# Mutations in a minibinder against a NUDIX domain-containing protein

The target is a NUDIX domain-containing protein from Lichenihabitantaceae.

Target sequence: MRPHRIVEASGVECDLIDVPWDFARERADDIERNWRARTAATPDLFNGRVLLLHDGDLQPGDDGRPVFRGHCFETEFKPFLAWRDLGFPPIGVRNCFAMAALESADGAFILGEMNTHTAPAGQIYFPSGTPDHKDLVGRRLDLEASARRELEEETGLRPEELAFADGFTLLISPTRLCCMKRILSPETADVLVARIHRWLAQDPKPELARMHIVREDADITSTMPAFMVAYLKYRFGTDED

Starting binder sequence: MKKVKFTEEEIELTLSFLKDIGLEEAANIQYDGALDFGIKDPIQHTLNGIIAFYFRDNAEEFLKRLKEFKERQ

Co-folded model of the target and the binder:
Amino acid sequence: MRPHRIVEASGVECDLIDVPWDFARERADDIERNWRARTAATPDLFNGRVLLLHDGDLQPGDDGRPVFRGHCFETEFKPFLAWRDLGFPPIGVRNCFAMAALESADGAFILGEMNTHTAPAGQIYFPSGTPDHKDLVGRRLDLEASARRELEEETGLRPEELAFADGFTLLISPTRLCCMKRILSPETADVLVARIHRWLAQDPKPELARMHIVREDADITSTMPAFMVAYLKYRFGTDED
Amino acid sequence: MKKVKFTEEEIELTLSFLKDIGLEEAANIQYDGALDFGIKDPIQHTLNGIIAFYFRDNAEEFLKRLKEFKERQ
Repeated sequence: MRPHRIVEASGVECDLIDVPWDFARERADDIERNWRARTAATPDLFNGRVLLLHDGDLQPGDDGRPVFRGHCFETEFKPFLAWRDLGFPPIGVRNCFAMAALESADGAFILGEMNTHTAPAGQIYFPSGTPDHKDLVGRRLDLEASARRELEEETGLRPEELAFADGFTLLISPTRLCCMKRILSPETADVLVARIHRWLAQDPKPELARMHIVREDADITSTMPAFMVAYLKYRFGTDED
Repeated sequence: MKKVKFTEEEIELTLSFLKDIGLEEAANIQYDGALDFGIKDPIQHTLNGIIAFYFRDNAEEFLKRLKEFKERQ
């Protein structure tokens, strides 16, 4: 497994800039071909607006932890999906997103399994979503608000029920900035999962099929993406440096 | 379009070829992305992604250059 660069950061400070995406223009024919294939397989796909990380790096912060500072830009889901489907070629942008790293009162991680109607069906990870214009406050990307919104939308948990830890654990690669926001519930894992499952049962087409309780390495499964496994092992103190 | 299926023997040669033409780092990055996305066969996905992006989906040209590389070894 290729190691991820994992950094405890005090924050992520990214401002929106108005720039076109050269990839979208230069590979328009490839993008169109990919979109036609994808929509033929999944007719409900929507070509909405999303945010990508244009540039950025870690800088010294005020409290001894670094801050990630950079810029994001708006593009369409269609070229983003093509970039993903081509294997994330290293063209200078990053997929940037926050995850709601939910922890129970008894110290378990609570992950969601993506439902069969979603593109990543069966994958298990924390609630999250690709950021869009709703995640901006003015021109500043607010990834904590993004994680809070995705958690509520996918599980029904309200932010006032939860404690949000300071900062982010960043998982950094050339094509990804994954920002884990630690979120602490006062409920034990079994109680929390039961409540979330009751919420999911009220939705005729929930994004999540079910929740998974992860307490140790033995709970890690092959359906978890590599970055999720890296985070869990880091938190368990079992990562291979 | 038609995907190339690389055998286990061909994979090692192909990775050496990618190193020779300066695409080793790109392949490593794309392989890491395939693992992040939960791709079932990440090596096959990566090699075909290289063909798709860097060779503009021209698998015949890729394989021709791979054969020429093999003959130089």

Every structure here, and every gain, loss or absence of change, is computed rather than measured.

## Variant 1: valine in place of Ile29, glutamate of Gln30, phenylalanine of Asp32 and leucine of Phe53

On binder helix 2, Ile29 touches target Pro90 and Pro174, Gln30 hydrogen-bonds to the target's Leu86 backbone, and Asp32 grazes target Arg2. On helix 3, Phe53 rests against target Phe23, Arg27, Pro89 and Ile91. The variant ranks far lower than the starting design. No reliable complex emerges, and no single mutation can be blamed.

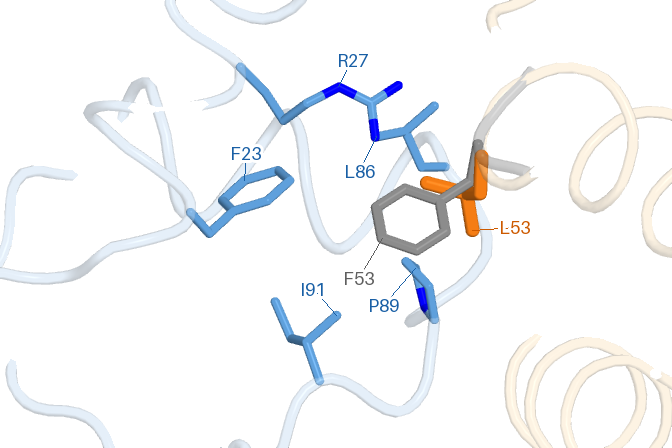
Leucine in place of Phe53, overlaid on the earlier pose near target Phe23 and Pro89 (old side chain gray, new orange, target blue). Throughout, dashed lines are the polar contacts of just the one model drawn; some don't hold up in repeat predictions, and the text doesn't count them.

## Variant 2: tyrosine in place of Phe53

This mutation adds a hydroxyl to the ring beside target Phe23 and Arg27. Predicted binding is essentially unchanged, and the starting design remains the current lead. Tyrosine keeps phenylalanine's contacts and also reaches target Leu86, suggesting that either ring suits this patch.

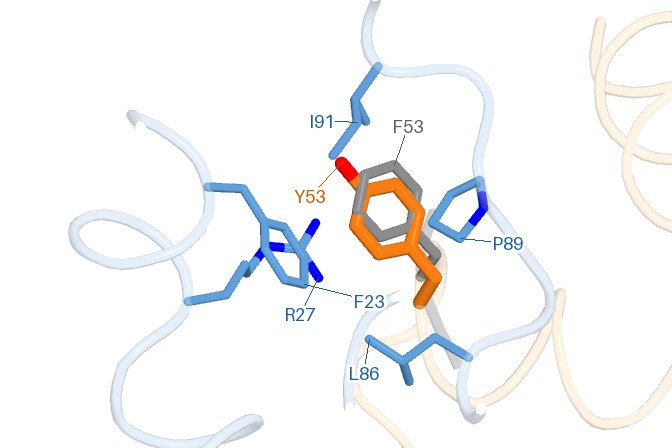
Tyrosine in place of Phe53, with target Phe23, Arg27 and Leu86.

## Variant 3: asparagine in place of Asp32 and leucine of Phe53

Binder Asp32 only skims target Arg2, whereas Phe53 sits against the target's Phe23 patch. The pair is predicted to diminish binding sharply. The binder's placement becomes uncertain. Leucine, shared with variant 1, is the likelier cause because it lacks a broad, flat ring, although it is not tested alone.

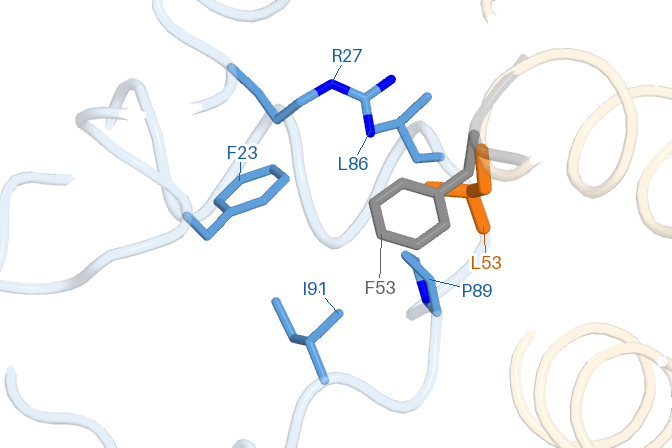
Leucine in place of Phe53, overlaid on the earlier pose near target Phe23 and Ile91.

## Variant 4: tyrosine in place of Asn28 and isoleucine of Gly33

On binder helix 2, Asn28 has no lasting target contact and Gly33 brushes target Phe88. This variant ranks lower. Tyr28 finds no steady partner and Ile33 meets target Phe88 and Thr175, but binder Leu35 loses its backbone hydrogen bond to target Ala226. The branched isoleucine may nudge the helix out of position.

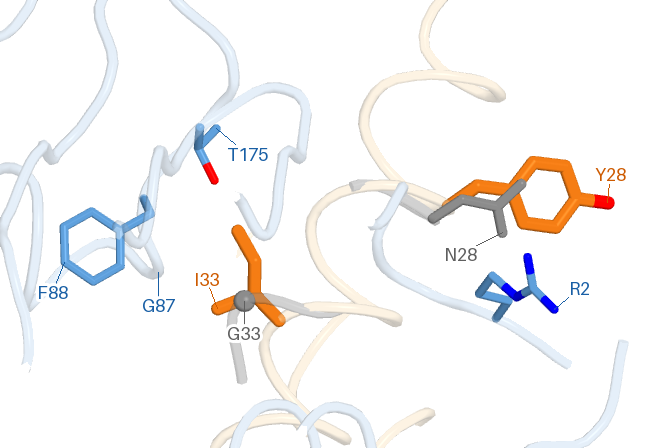
Isoleucine in place of Gly33 and tyrosine of Asn28, with target Arg2, Phe88 and Thr175.

## Variant 5: asparagine in place of Gln30, tyrosine of Asp32, alanine of Gly33 and tyrosine of Phe53

Binder Gln30 contacts target Leu86, Gly87 and Pro89. Asp32 and Gly33 touch the target lightly, and Phe53 covers its Phe23 patch. The combination ranks higher and becomes the current lead.

Asn30 hydrogen-bonds to the target's Gly87 backbone, Tyr32 meets target Pro3, Ala33 fits against target Phe88 and Thr175, and Tyr53 keeps most ring contacts. Alanine may fill space without isoleucine's crowding, but credit cannot be assigned.

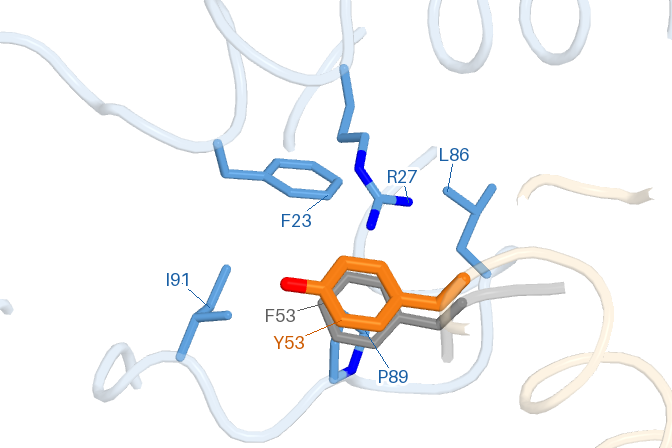
Tyrosine in place of Phe53, with target Phe23, Arg27 and Pro89.

## Variant 6: isoleucine in place of Ala34 and tyrosine of Asp36

On binder helix 2, Ala34 grazes target Phe88, while Asp36 hydrogen-bonds with target His4, Arg176 and the Phe227 backbone. The variant ranks far lower than the current lead. The binder shifts, and neither new residue holds a contact. A bulky ring probably cannot reproduce aspartate's polar network, though isoleucine may contribute.

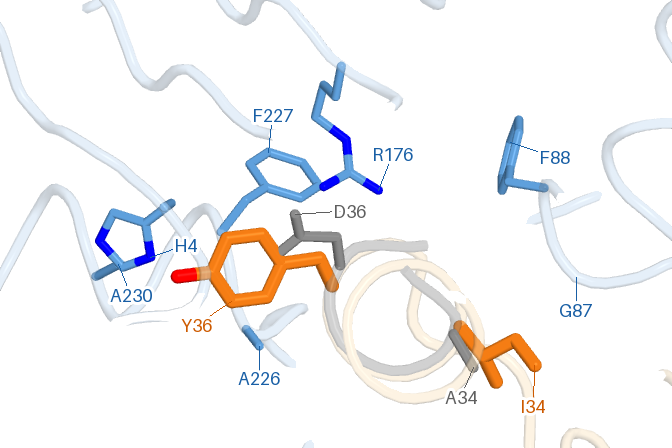
Tyrosine in place of Asp36 and isoleucine of Ala34, with target His4, Phe88, Arg176 and Phe227.

## Variant 7: aspartate in place of Tyr32

Binder Tyr32 lies against target Pro3. Restoring the original residue is predicted to diminish binding. Aspartate still touches Pro3, but presumably offers it less nonpolar surface, and it gains no salt bridge in this setting.

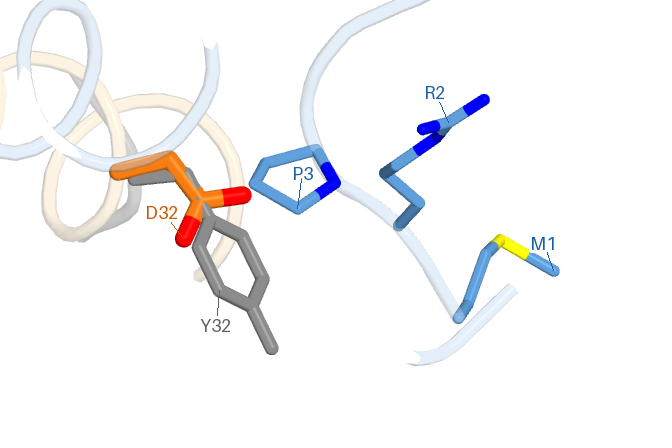
Aspartate in place of Tyr32, with target Met1, Arg2 and Pro3.

## Variant 8: phenylalanine in place of His45

On binder helix 3, His45 hydrogen-bonds to the backbone of target Arg84 and touches target Asp85 and Phe88. The mutation is predicted to boost binding and is carried forward. Phenylalanine gives up that bond and settles against target Gly87 and Phe88, a loop that appears to prefer a nonpolar ring.

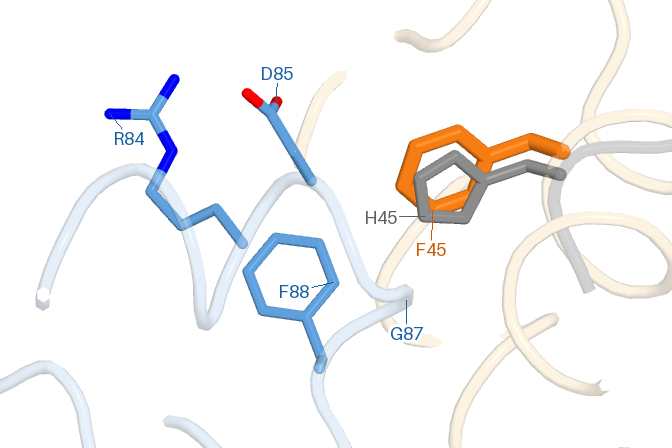
Phenylalanine in place of His45, with target Arg84, Gly87 and Phe88.

## Variant 9: aspartate in place of Phe37

At the end of binder helix 2, Phe37 leans on target Arg84 and Phe88, and its backbone hydrogen-bonds to target Gln123. This variant ranks higher and takes over as the current lead. Aspartate retains those contacts and adds salt bridges to target Arg84 and Arg176. Matching their positive charge likely explains the gain.

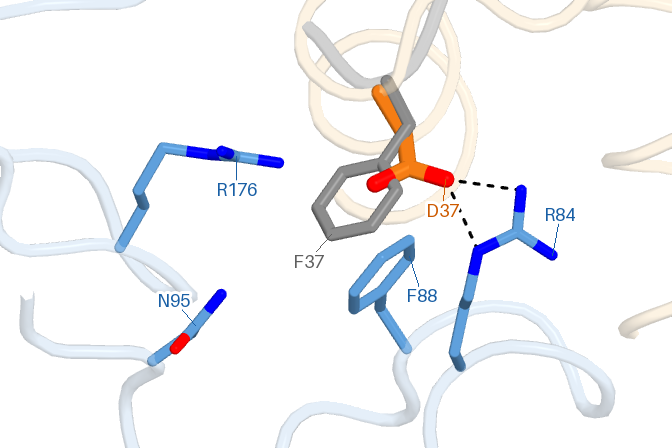
Aspartate in place of Phe37, with target Arg84, Phe88 and Arg176.

## Variant 10: tryptophan in place of Asp37, asparagine of Phe45, valine of Gly49 and lysine of Tyr53

Binder Asp37 pairs with target Arg84 and Arg176, Phe45 and Gly49 face the target around Gly87, and Tyr53 covers its Phe23 patch. Together these mutations are predicted to diminish binding greatly. No dependable arrangement is found, plausibly because a matched charge and well-placed rings disappear at once.

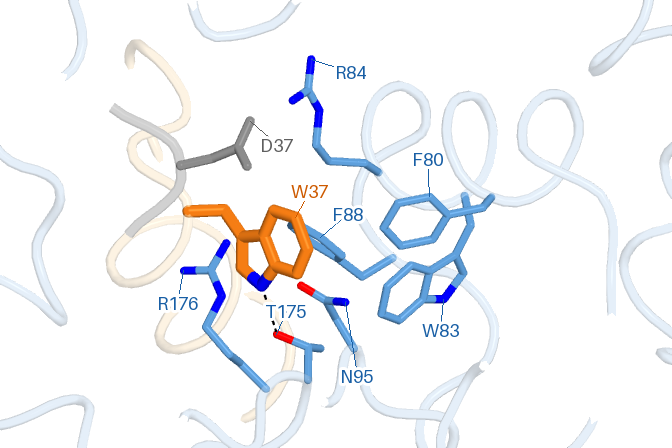
Tryptophan in place of Asp37, with target Trp83, Arg84 and Arg176.

## Variant 11: alanine in place of Asn30 and aspartate of Tyr32

Binder Asn30 now simply rests on target Gly87, and Tyr32 touches target Met1 and Pro3. The pair ranks higher, and both mutations are kept. Ala30 preserves the Gly87 contact, while Asp32 touches Met1 and forms a salt bridge with target Arg2.

Because aspartate alone ranks lower in variant 7, context seems to matter. Helix-favoring alanine may supply the gain, or the intervening mutations may help aspartate reach Arg2.

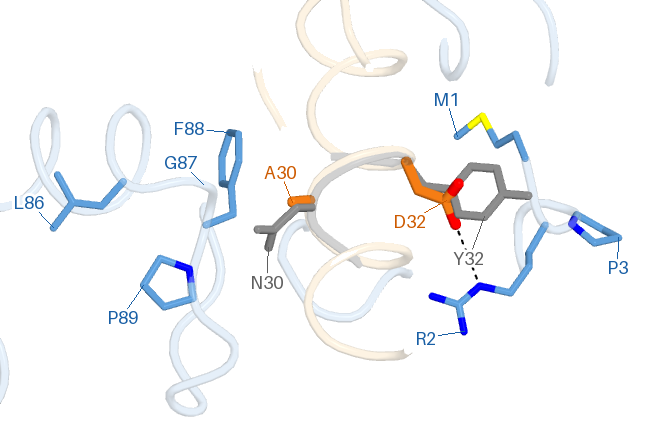
Alanine in place of Asn30 and aspartate of Tyr32, with target Met1, Arg2 and Gly87.

## Variant 12: phenylalanine in place of Gly38 and isoleucine of Tyr53

Gly38, in a binder loop, skims target Gln123 and Pro225. Binder Tyr53 contacts target Phe23, Arg27, Leu86 and Pro89. The variant ranks far lower. It has no trustworthy docked structure, possibly through loss of the ring at position 53, glycine's flexibility, or both.

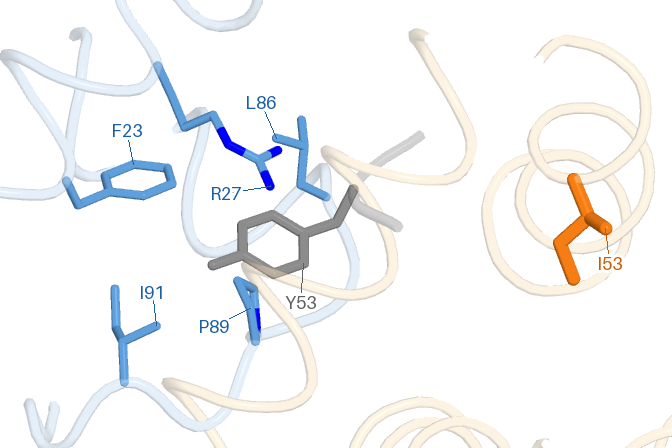
Isoleucine in place of Tyr53, overlaid on the earlier pose near target Phe23 and Arg27.

## Variant 13: tyrosine in place of Ala30, leucine of Asp36, tryptophan of Ala52 and glutamine of Arg56

Binder Ala30, Ala52 and Arg56 touch target Gly87, Leu86 and Arg27, respectively, and Asp36 holds its polar network. This set is predicted to diminish binding severely. The complex cannot be modelled with confidence. Crowding by the large rings and loss of aspartate's hydrogen bonds are both plausible causes.

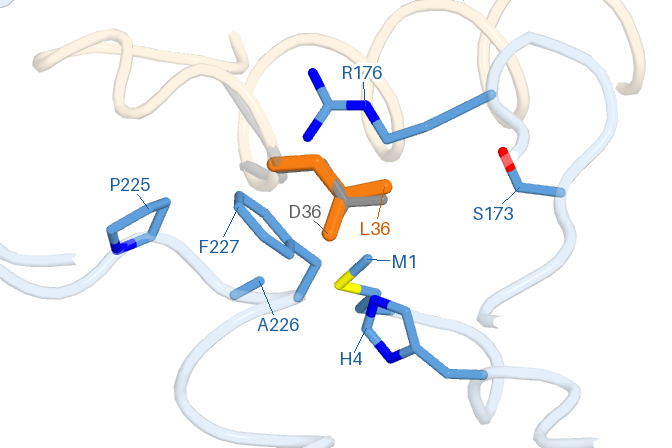
Leucine in place of Asp36, overlaid on the earlier pose near target His4, Arg176 and Phe227.

## Variant 14: glycine in place of Ala52

On binder helix 3, Ala52 touches target Leu86. The variant ranks about level with the current lead and is not adopted. Glycine only grazes target Leu86 and Arg27, while binder Arg56 gains a salt bridge to target Asp30. The methyl group's contribution seems small or readily offset.

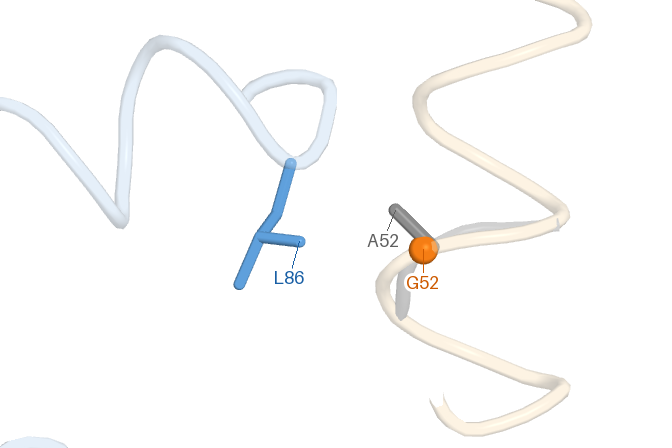
Glycine in place of Ala52, with target Leu86.

## Variant 15: glutamate in place of Asp32

Binder Asp32 touches target Met1 and pairs with target Arg2. The predicted effect is neutral, so aspartate stays. Glutamate keeps both interactions and adds a hydrogen bond to the Arg2 backbone, suggesting that the target's N-terminus accommodates either length of acid.

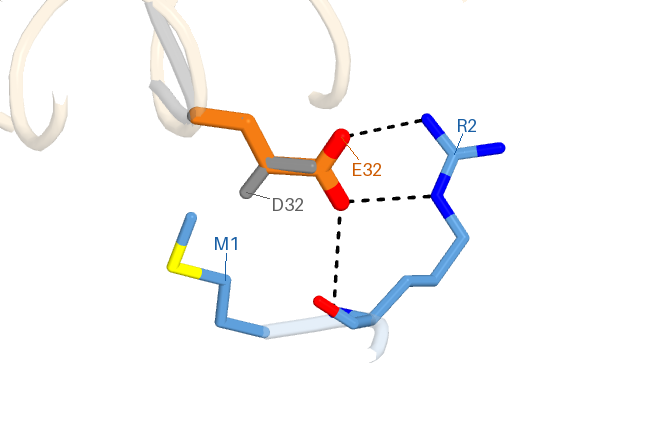
Glutamate in place of Asp32, with target Met1 and Arg2.

## Variant 16: phenylalanine in place of Ala34, isoleucine of Asp36, asparagine of Gly38 and tyrosine of Arg56

Binder Ala34 and Gly38 make marginal contacts, Asp36 bonds with target His4, Arg176 and Phe227, and Arg56 lies beside the like-charged target Arg27. The variant ranks far lower.

Phe34 reaches target Gly87 and Phe88, Asn38 bonds to the target's Ser222 backbone, and Tyr56 rests on Arg27. Ile36 stays in contact but lacks aspartate's side-chain hydrogen bonds, and it replaces binder Leu35 as the backbone partner of target Ala226. This disruption may outweigh the added contacts.

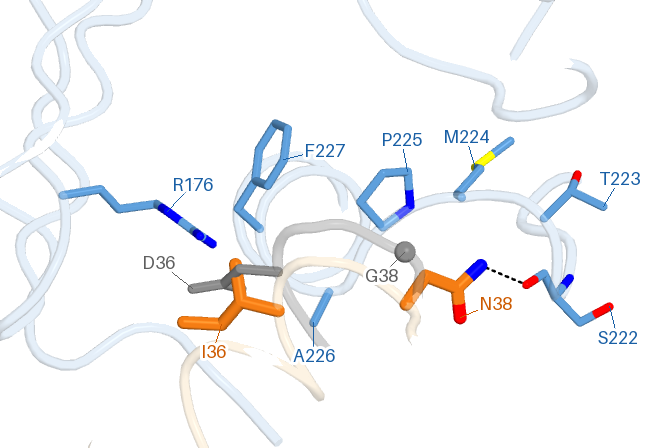
Isoleucine in place of Asp36 and asparagine of Gly38, with target Arg176, Ser222 and Ala226.

## The final design and what the target wants

Variant 11 is the best overall and ranks far higher than the starting design. It carries alanine in place of both Gln30 and Gly33, aspartate of Phe37, phenylalanine of His45 and tyrosine of Phe53.

Final binder sequence: MKKVKFTEEEIELTLSFLKDIGLEEAANIAYDAALDDGIKDPIQFTLNGIIAYYFRDNAEEFLKRLKEFKERQ

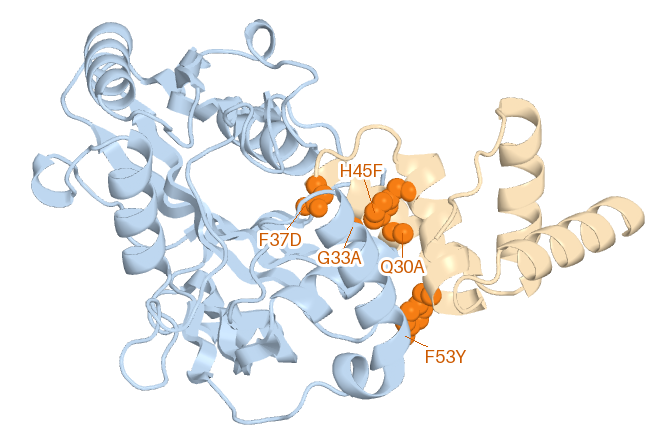
The final complex, with the target pale blue, the binder pale orange and side chains that differ from the start as orange spheres.

The predictions favor an acidic face on binder helix 2. Asp37 pairs with target Arg84 and Arg176, and Asp36 hydrogen-bonds to target His4 and the Phe227 backbone, beside the backbone bond from binder Leu35 to target Ala226. In the final setting, either acid at position 32 suits target Arg2.

On helix 3 they favor aromatic rings: phenylalanine at 45 against target Gly87 and Phe88, and phenylalanine or tyrosine at 53 against target Phe23, Arg27 and Pro89. Alanines at binder positions 30 and 33 fit the target's Gly87 and Phe88 loop, although only the gains at 37 and 45 are isolated.

The predictions disfavor hydrophobic replacements for Asp36, nonaromatic residues at 53 and possibly bulk at 33, with the caveat that each appears only alongside other mutations.